Reading a nanobody interface on a Streptomyces SseB domain protein

The starting design was a 124-residue nanobody that sat against its target, an SseB protein N-terminal domain-containing protein from Streptomyces, using two loops, CDR2 and CDR3. All structures and binding effects described here were computed, and none was measured.

Target sequence: MGLTEQIASYREGRGDPARLVGEFRRTTLLVPLTNTDVDVDAERPFVAAGGLMSAVSGGIRWLYAFTDEEALARFACARGEDGREWPYLAMLGARLLDAVVPMSDRPAGVAVNVADGDGSMLFPPVAGIVPDAFAVDVDPGADGGHGAVA

Starting nanobody: QVQLQESGGGLVQPGGSLRLSCAASGFTLRNSAMSWVRQAPGEGREWVSGIFSLIDLTDYADSVKGRFTIARDNVKNTLYLLMDSLKSDDTAVYYCAKSPKRRQTLDSLDLDSWGQGTQVTVSS

Computed backbone of the complex, before any changes:
Amino acid sequence: MGLTEQIASYREGRGDPARLVGEFRRTTLLVPLTNTDVDVDAERPFVAAGGLMSAVSGGIRWLYAFTDEEALARFACARGEDGREWPYLAMLGARLLDAVVPMSDRPAGVAVNVADGDGSMLFPPVAGIVPDAFAVDVDPGADGGHGAVA
Amino acid sequence: QVQLQESGGGLVQPGGSLRLSCAASGFTLRNSAMSWVRQAPGEGREWVSGIFSLIDLTDYADSVKGRFTIARDNVKNTLYLLMDSLKSDDTAVYYCAKSPKRRQTLDSLDLDSWGQGTQVTVSS
């Protein structure tokens, strides 16, 4: 069962979160590149990962990813850019979570197929999705060495 | 015009080291995903290592992990492959290659520009 089918199952209340994340990790995702200067105040571009398309919401950087060229094309059309070919990186979801998310200087997650309404899914920066060091819900210890030196 | 020129190959004993270089012209190396690919005598081409455009994310074939390092020098517009702990199975012609601009991936032989290759021979 592929990622789009797992998303559909999850949206219908039949999904297992662990299987959804597992399928994401095994799926080759298309990650669009920015190729123009983006208005920083309007779009808050992803500066730490250098040229990957993202948006910031609620303190979280959401990397855009697409399951196929048709999903990317729908996104481009929704933005009024359907006559333009978008360059992209193609990589496994596992690489995106384990290697690209840590490059961000803020918590980062992945937004899959954002132009697809109920076919879209967010993979937030939490334990079980991103490495624990980059998860917002993993407490490094209330009395750990953070407060020891000033 | 895109051109890729490999150098640094040669004869080396098992356990030895080599550094391959790939001088790029006609494009900015950082803006393209780049790969090293090798072809041993009587074998098909094997993807060895790659680095994505714009980010320093690298990947390696299992056969070379821990022994080979890909690196990029943006000032010299040059790609490197640092090869340590060489084995006889590493004997091959090594090619530098560029991914298509639109679809950039690692672990793929879908590459649109190739160098001429440099011979690496590991023999006692």

Residues are numbered sequentially along each chain, without an antibody numbering scheme. The nanobody's CDR2 made mostly hydrophobic contacts: Phe52 lay against target Leu89 and Met91, Leu54 against target Leu33, and Ile55 against target Leu89. Binder Leu57 rested on the target's helical residues Arg95, Ala99 and Met103, while the backbone of binder Thr58 hydrogen-bonded to that arginine.

CDR3 ran alongside a target strand. Its Arg102 formed salt bridges with target Glu69 and Glu85, and its Arg103 leaned on and hydrogen-bonded to target Tyr88. Main-chain hydrogen bonds joined binder Arg102 to target Tyr88, and binder Gln104 to target Tyr88 and Ala90. Binder Thr105 also bonded to the Ala90 backbone. Each variant was made from, and compared with, the best design so far, called the incumbent. All substitutions were in the nanobody.

The first variant combined Ile55Thr with Leu106Ile and was expected to be a far weaker binder. Ile55 had covered target Leu89, whereas Leu106 only grazed target Ala90. The variant could not be placed reliably on the target. A smaller, more polar threonine may have weakened the hydrophobic patch, though the two substitutions were not separated.

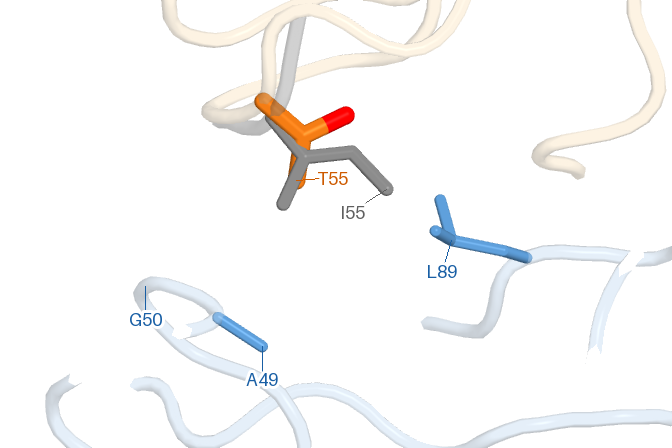
Ile55Thr is overlaid on the earlier pose near target Ala49, Gly50 and Leu89, with the old side chain gray, the new one orange and target residues blue. Dashes in these pictures mark polar contacts in a single prediction; the description keeps to bonds found in a majority of the models.

Arg103Asn, on its own, was predicted to diminish binding sharply. No dependable pose emerged. Arginine had offered target Tyr88 both a hydrogen bond and a long surface to lie against, and asparagine was probably too short to do both.

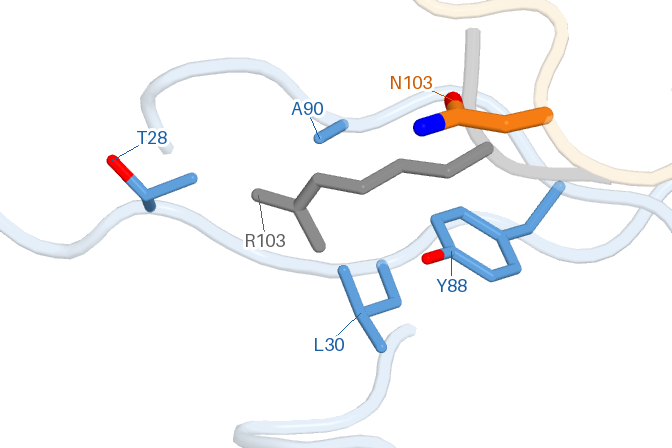
Arg103Asn is shown with target Thr28, Leu30, Tyr88 and Ala90.

With Asp56Leu, predicted affinity was higher, and this variant became the incumbent. The aspartate had no stable partner and the leucine merely brushed target Met103, so direct contact explained little. Its neighbors shifted, however. Binder Ile55 gained target Leu52 and Met103, and binder Phe52 traded target Met91 for Leu33, while binder Leu54 and Leu57 let go of target Leu33 and Arg95, respectively. The benefit may have come from this resettling of the loop.

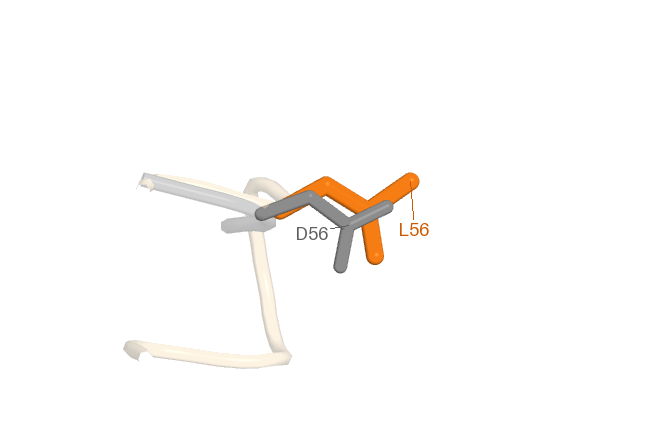
Asp56Leu is shown with no target residue near enough to be drawn.

Thr105Ser left predicted affinity about the same, and the incumbent stayed. In this background the threonine only skimmed target Leu89 and Ala90, as did the serine, suggesting that the extra methyl group mattered little. Binder Leu57 lost its packing with target Met103, and binder Arg102 with target Tyr88, at no evident cost.

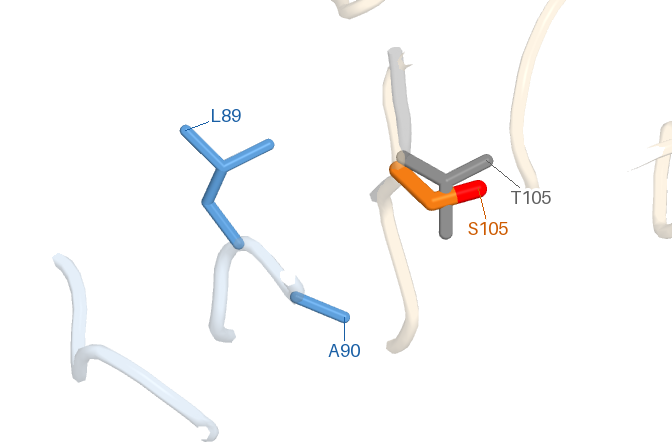
Thr105Ser is shown beside target Leu89 and Ala90.

Pairing Leu54Asp with Arg103Thr gave a variant that was far inferior by the score. Its position on the target was uncertain. The pair put a charge where leucine had met target Gly51 and removed the arginine that held target Tyr88. Given the earlier asparagine result, losing that arginine may have been enough.

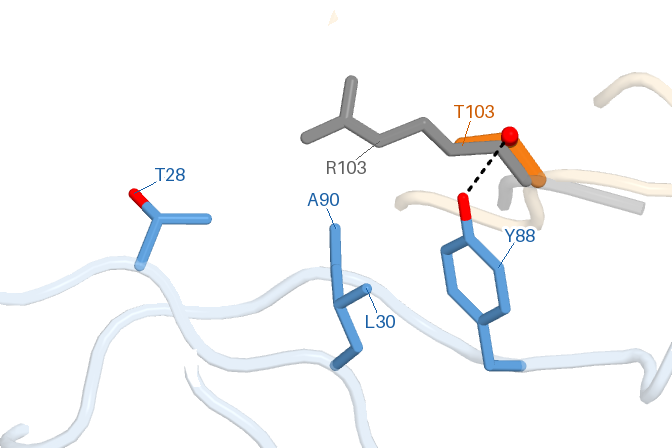
Arg103Thr is shown with target Thr28, Leu30, Tyr88 and Ala90.

Ser53Ala together with Gln104Arg was predicted to diminish binding greatly. Ser53 had no lasting contact, but Gln104 had lain against target Leu89 while pairing with the strand's backbone. A longer, charged side chain there seemed the likelier cause, although there was no trustworthy pose to confirm it.

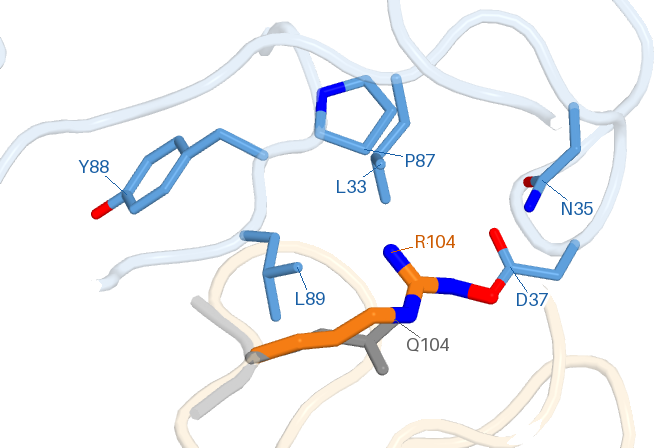
Gln104Arg is shown among target residues including Leu33, Pro87, Tyr88 and Leu89.

The variant carrying Leu54Phe and Leu106His was expected to be a much weaker binder. Leu54 had sat against target Gly51, where an aromatic ring might be hard to accommodate, and Leu106 had no consistent partner. With no clear placement for the variant, the contacts could not say which substitution was responsible.

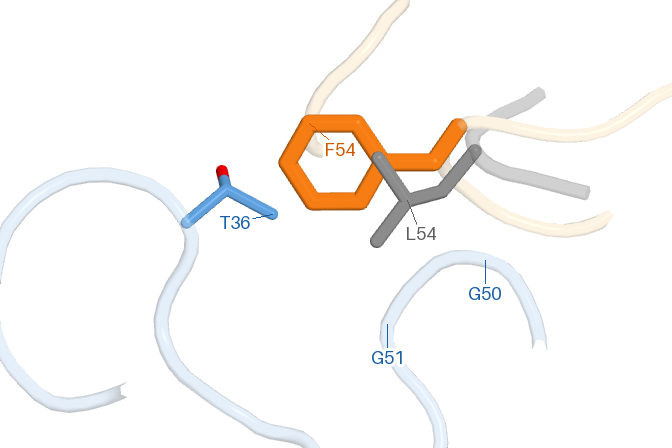
Leu54Phe is overlaid on the earlier pose near target Thr36, Gly50 and Gly51.

For Thr58Asp with Arg103Trp, predicted affinity was far lower. The complex could not be modelled with confidence. Thr58 had bonded to target Arg95 through its backbone, which aspartate could in principle also do. Suspicion therefore fell more on the rigid tryptophan, which may have been unable to reproduce arginine's hold on target Tyr88.

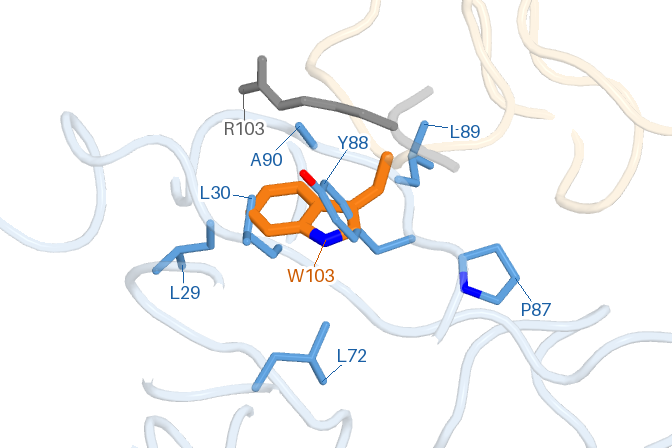
Arg103Trp is overlaid on the earlier pose near target residues including Leu30, Tyr88 and Ala90.

Arg102Lys was about level with the incumbent by the score and was not carried forward. Lysine kept the salt bridge to target Glu69, the packing against target Glu85 and Tyr88, and the main-chain bond to Tyr88. Only the salt bridge to Glu85 disappeared, suggesting that a long, positive side chain was sufficient here.

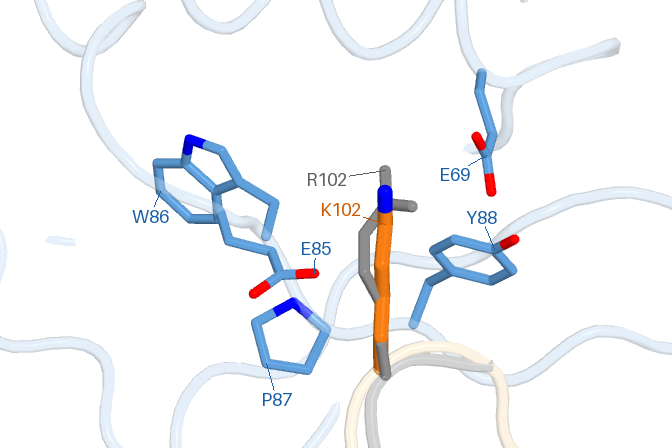
Arg102Lys is shown with target Glu69, Glu85, Trp86, Pro87 and Tyr88.

Gln104Asp was predicted to diminish binding severely. It yielded no reliable pose. Glutamine's hydrogen bonds to target Tyr88 and Ala90 had come from its backbone, yet the side chain evidently mattered. Aspartate is shorter, charged and generally less comfortable in a strand, so it may have disturbed both the pairing and the contact with target Leu89.

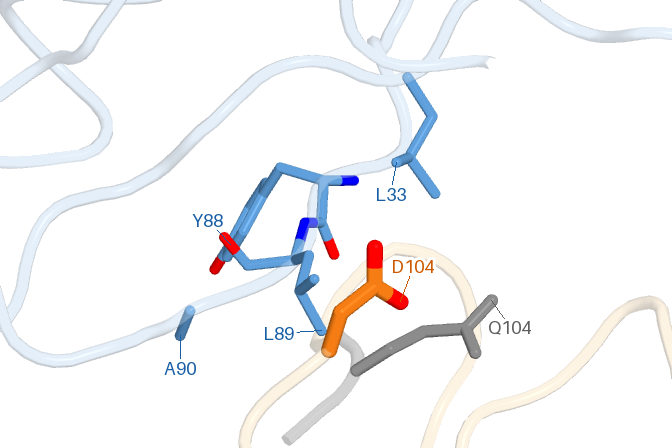
Gln104Asp is overlaid on the earlier pose beside target Leu33, Tyr88, Leu89 and Ala90.

Gln104Ile was far inferior by the score. This variant also lacked a convincing placement. Isoleucine suits strands and might seem a natural partner for target Leu89, so neither strand preference nor hydrophobicity appeared to be enough. The site may favor glutamine's particular combination of an unbranched stem and a neutral, polar tip.

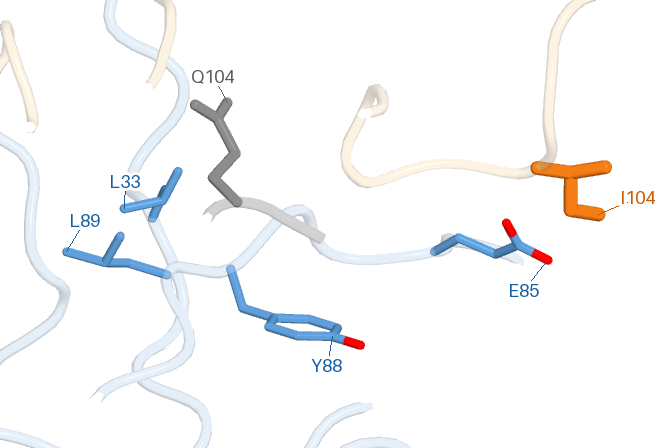
Gln104Ile is overlaid on the earlier pose beside target Leu33, Glu85, Tyr88 and Leu89.

With Leu54Asn and Arg103Gly, the nanobody was expected to be a far weaker binder. Its binding geometry was unresolved. Asparagine made the residue next to target Gly51 polar, while glycine left no side chain for target Tyr88 and may have loosened CDR3. The result matched the other replacements of Arg103, though a contribution from position 54 could not be excluded.

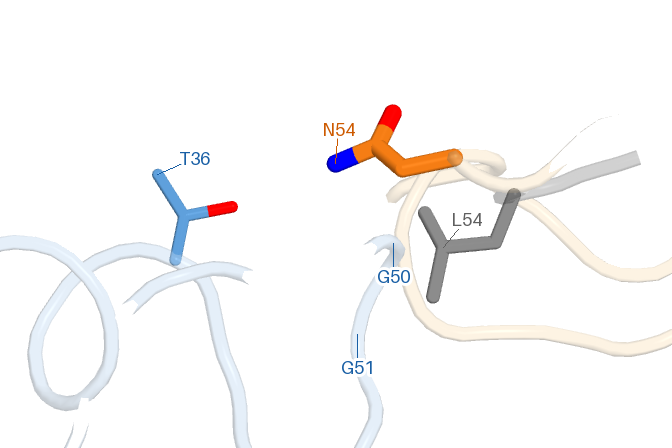
Leu54Asn is shown near target Thr36, Gly50 and Gly51.

Leu54Lys combined with Thr58Asp was predicted to boost binding, and both joined Leu56 in the new incumbent. Lysine gave up leucine's packing against target Gly51 for glancing contact with target Thr34 and Gly50, and binder Ile55 lost target Met103. Asp58 kept the backbone bond to target Arg95. These contacts did not explain the gain, although a negative charge near that arginine could have helped. The result also suggested that tryptophan had been the problem in the earlier variant containing Thr58Asp.

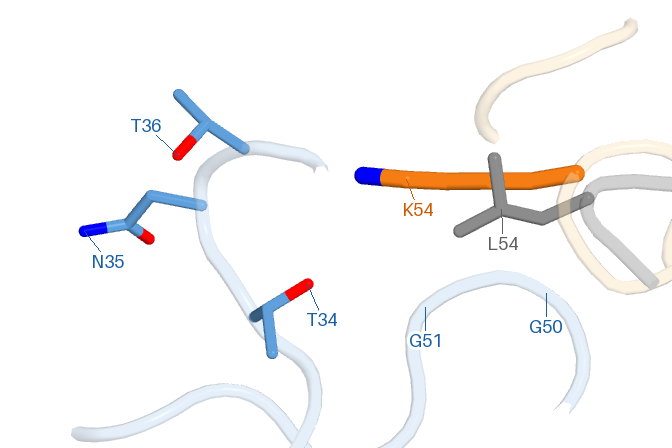
Leu54Lys is shown with target Thr34, Asn35, Thr36, Gly50 and Gly51.

The variant with Lys54Ile and Leu56Asp was superior by the score and became the incumbent, retaining Asp58. Ile54 nestled against target Leu33, while the restored Asp56 only brushed target Met103, as leucine had. Binder Phe52 moved from target Leu33 back to Met91, Ile55 picked up target Leu89, and Leu57 regained target Arg95, though Arg102 stopped packing against target Tyr88. Better hydrophobic fit across CDR2 was a plausible reason, but neither substitution could be credited alone.

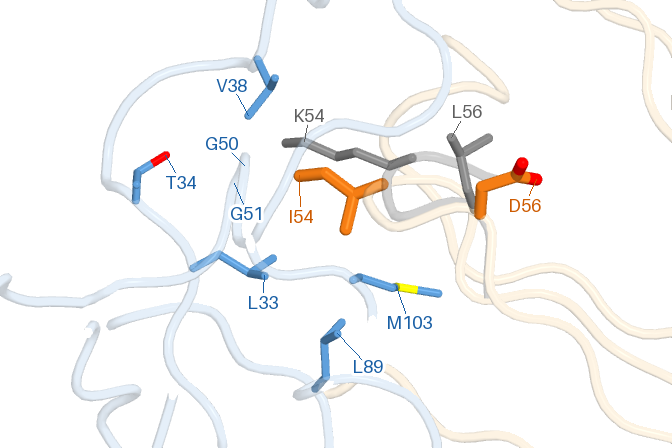
Lys54Ile and Leu56Asp are shown with target residues including Leu33, Thr34, Leu89 and Met103.

After Phe52Leu and Ile54Leu, predicted affinity was lower. The binder's new Leu52 touched target Leu33 and Leu89 but no longer reached Met91, and residue 54 slid from target Leu33 to Gly51. Binder Ile55 exchanged target Leu89 for Gly51, and Leu57 lost target Arg95 and Ala99, although Arg102 recovered its packing with target Tyr88. Both substitutions preserved hydrophobic character, so shape probably mattered.

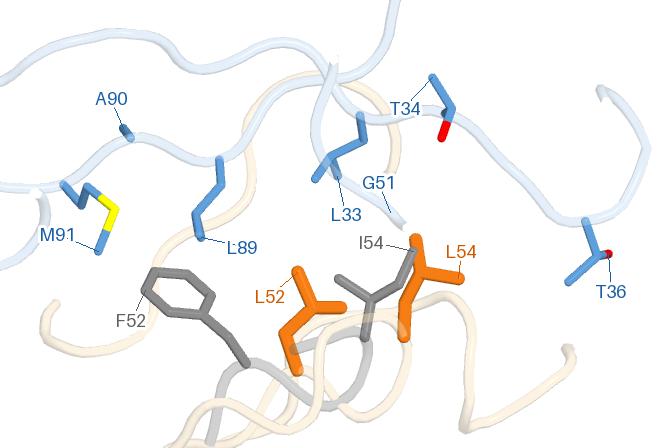
Phe52Leu and Ile54Leu are shown with target residues including Leu33, Gly51, Leu89 and Met91.

Ile55Phe with Thr105Met was expected to make a much weaker binder. Phenylalanine kept target Leu52 and reached target Gly51 and Met103, but left Leu89. Methionine pressed against target Ala90, which threonine had only grazed. Meanwhile binder Phe52 swapped target Met91 for Leu33, Ile54 lost target Leu33, and Leu57 lost target Ala99. The larger side chains may have won their own contacts by displacing others.

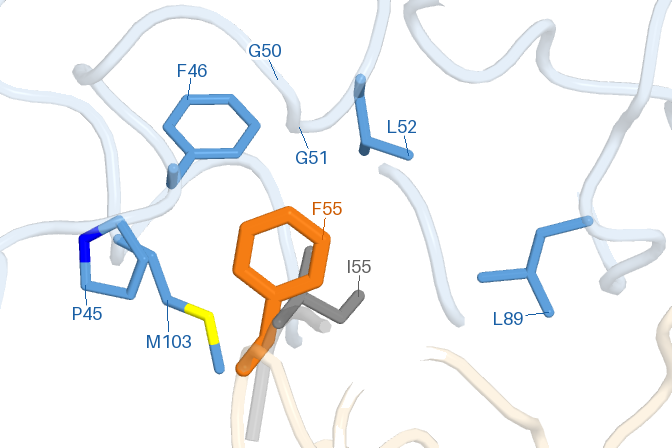
Ile55Phe is shown among target residues including Gly51, Leu52, Leu89 and Met103.

Ile54Arg with Asp58Thr was far inferior by the score. Arginine still lay against target Leu33 and added a hydrogen bond to the backbone of target Thr34, while threonine kept the backbone bond to target Arg95. Binder Ile55 lost target Leu52, whereas Leu57 gained packing with target Met91 and Arg102 with target Tyr88. The contacts did not account for so large a drop. One possibility was electrostatic, since the pair made CDR2 more positive near target Arg95.

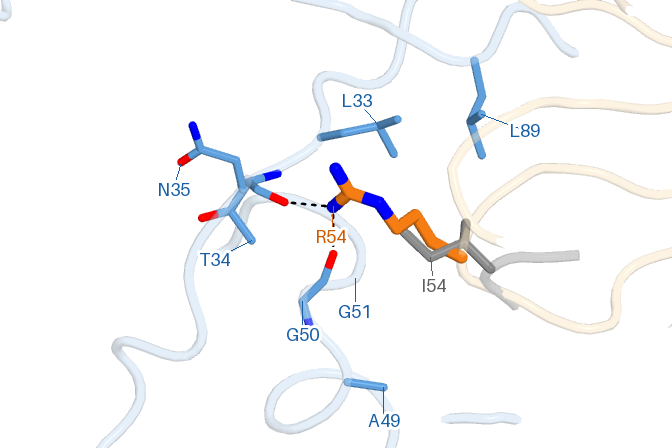
Ile54Arg is shown with target residues including Leu33, Thr34, Gly51 and Leu89.

The best design overall was the incumbent produced by Lys54Ile and Leu56Asp. It differed from the start only by Leu54Ile and Thr58Asp, yet its predicted affinity was far higher. Its interface was modelled with confidence and included a salt bridge between binder Asp59 and target Arg95.

Final nanobody: QVQLQESGGGLVQPGGSLRLSCAASGFTLRNSAMSWVRQAPGEGREWVSGIFSIIDLDDYADSVKGRFTIARDNVKNTLYLLMDSLKSDDTAVYYCAKSPKRRQTLDSLDLDSWGQGTQVTVSS

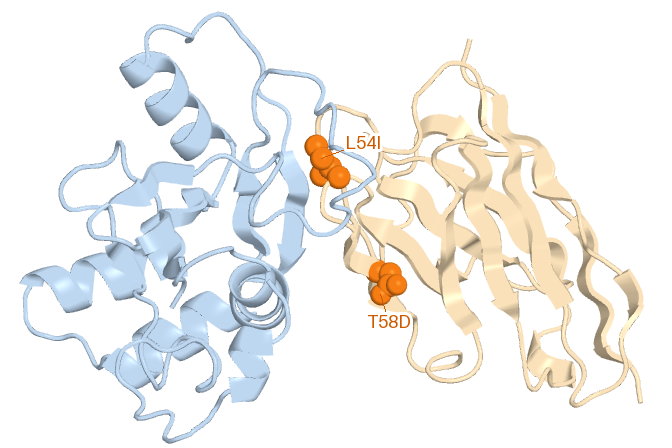
The whole final complex is shown with the target pale blue, the binder pale orange, and the side chains from Leu54Ile and Thr58Asp as orange spheres.

For this target, the predictions favored a CDR3 that paired its backbone with the strand at target Tyr88 and Ala90. They accepted arginine or lysine at binder position 102, facing target Glu69 and Glu85, and threonine or serine at 105. Binder Arg103 and Gln104 were the residues to preserve, since every variant that replaced either had far lower predicted affinity.

In CDR2, the predictions favored closely fitted hydrophobic side chains: Phe52 on target Leu89 and Met91, Ile54 on target Leu33, Ile55 on target Leu52 and Leu89, and Leu57 on the target helix. They also favored the acidic binder residues Asp58 and Asp59 near target Arg95, while the preference at position 56 appeared to depend on its neighbors. The CDR2 evidence came mostly from paired substitutions, but it argued against shrinking Phe52, making position 55 polar or bulky, and adding positive charge to the loop while removing Asp58.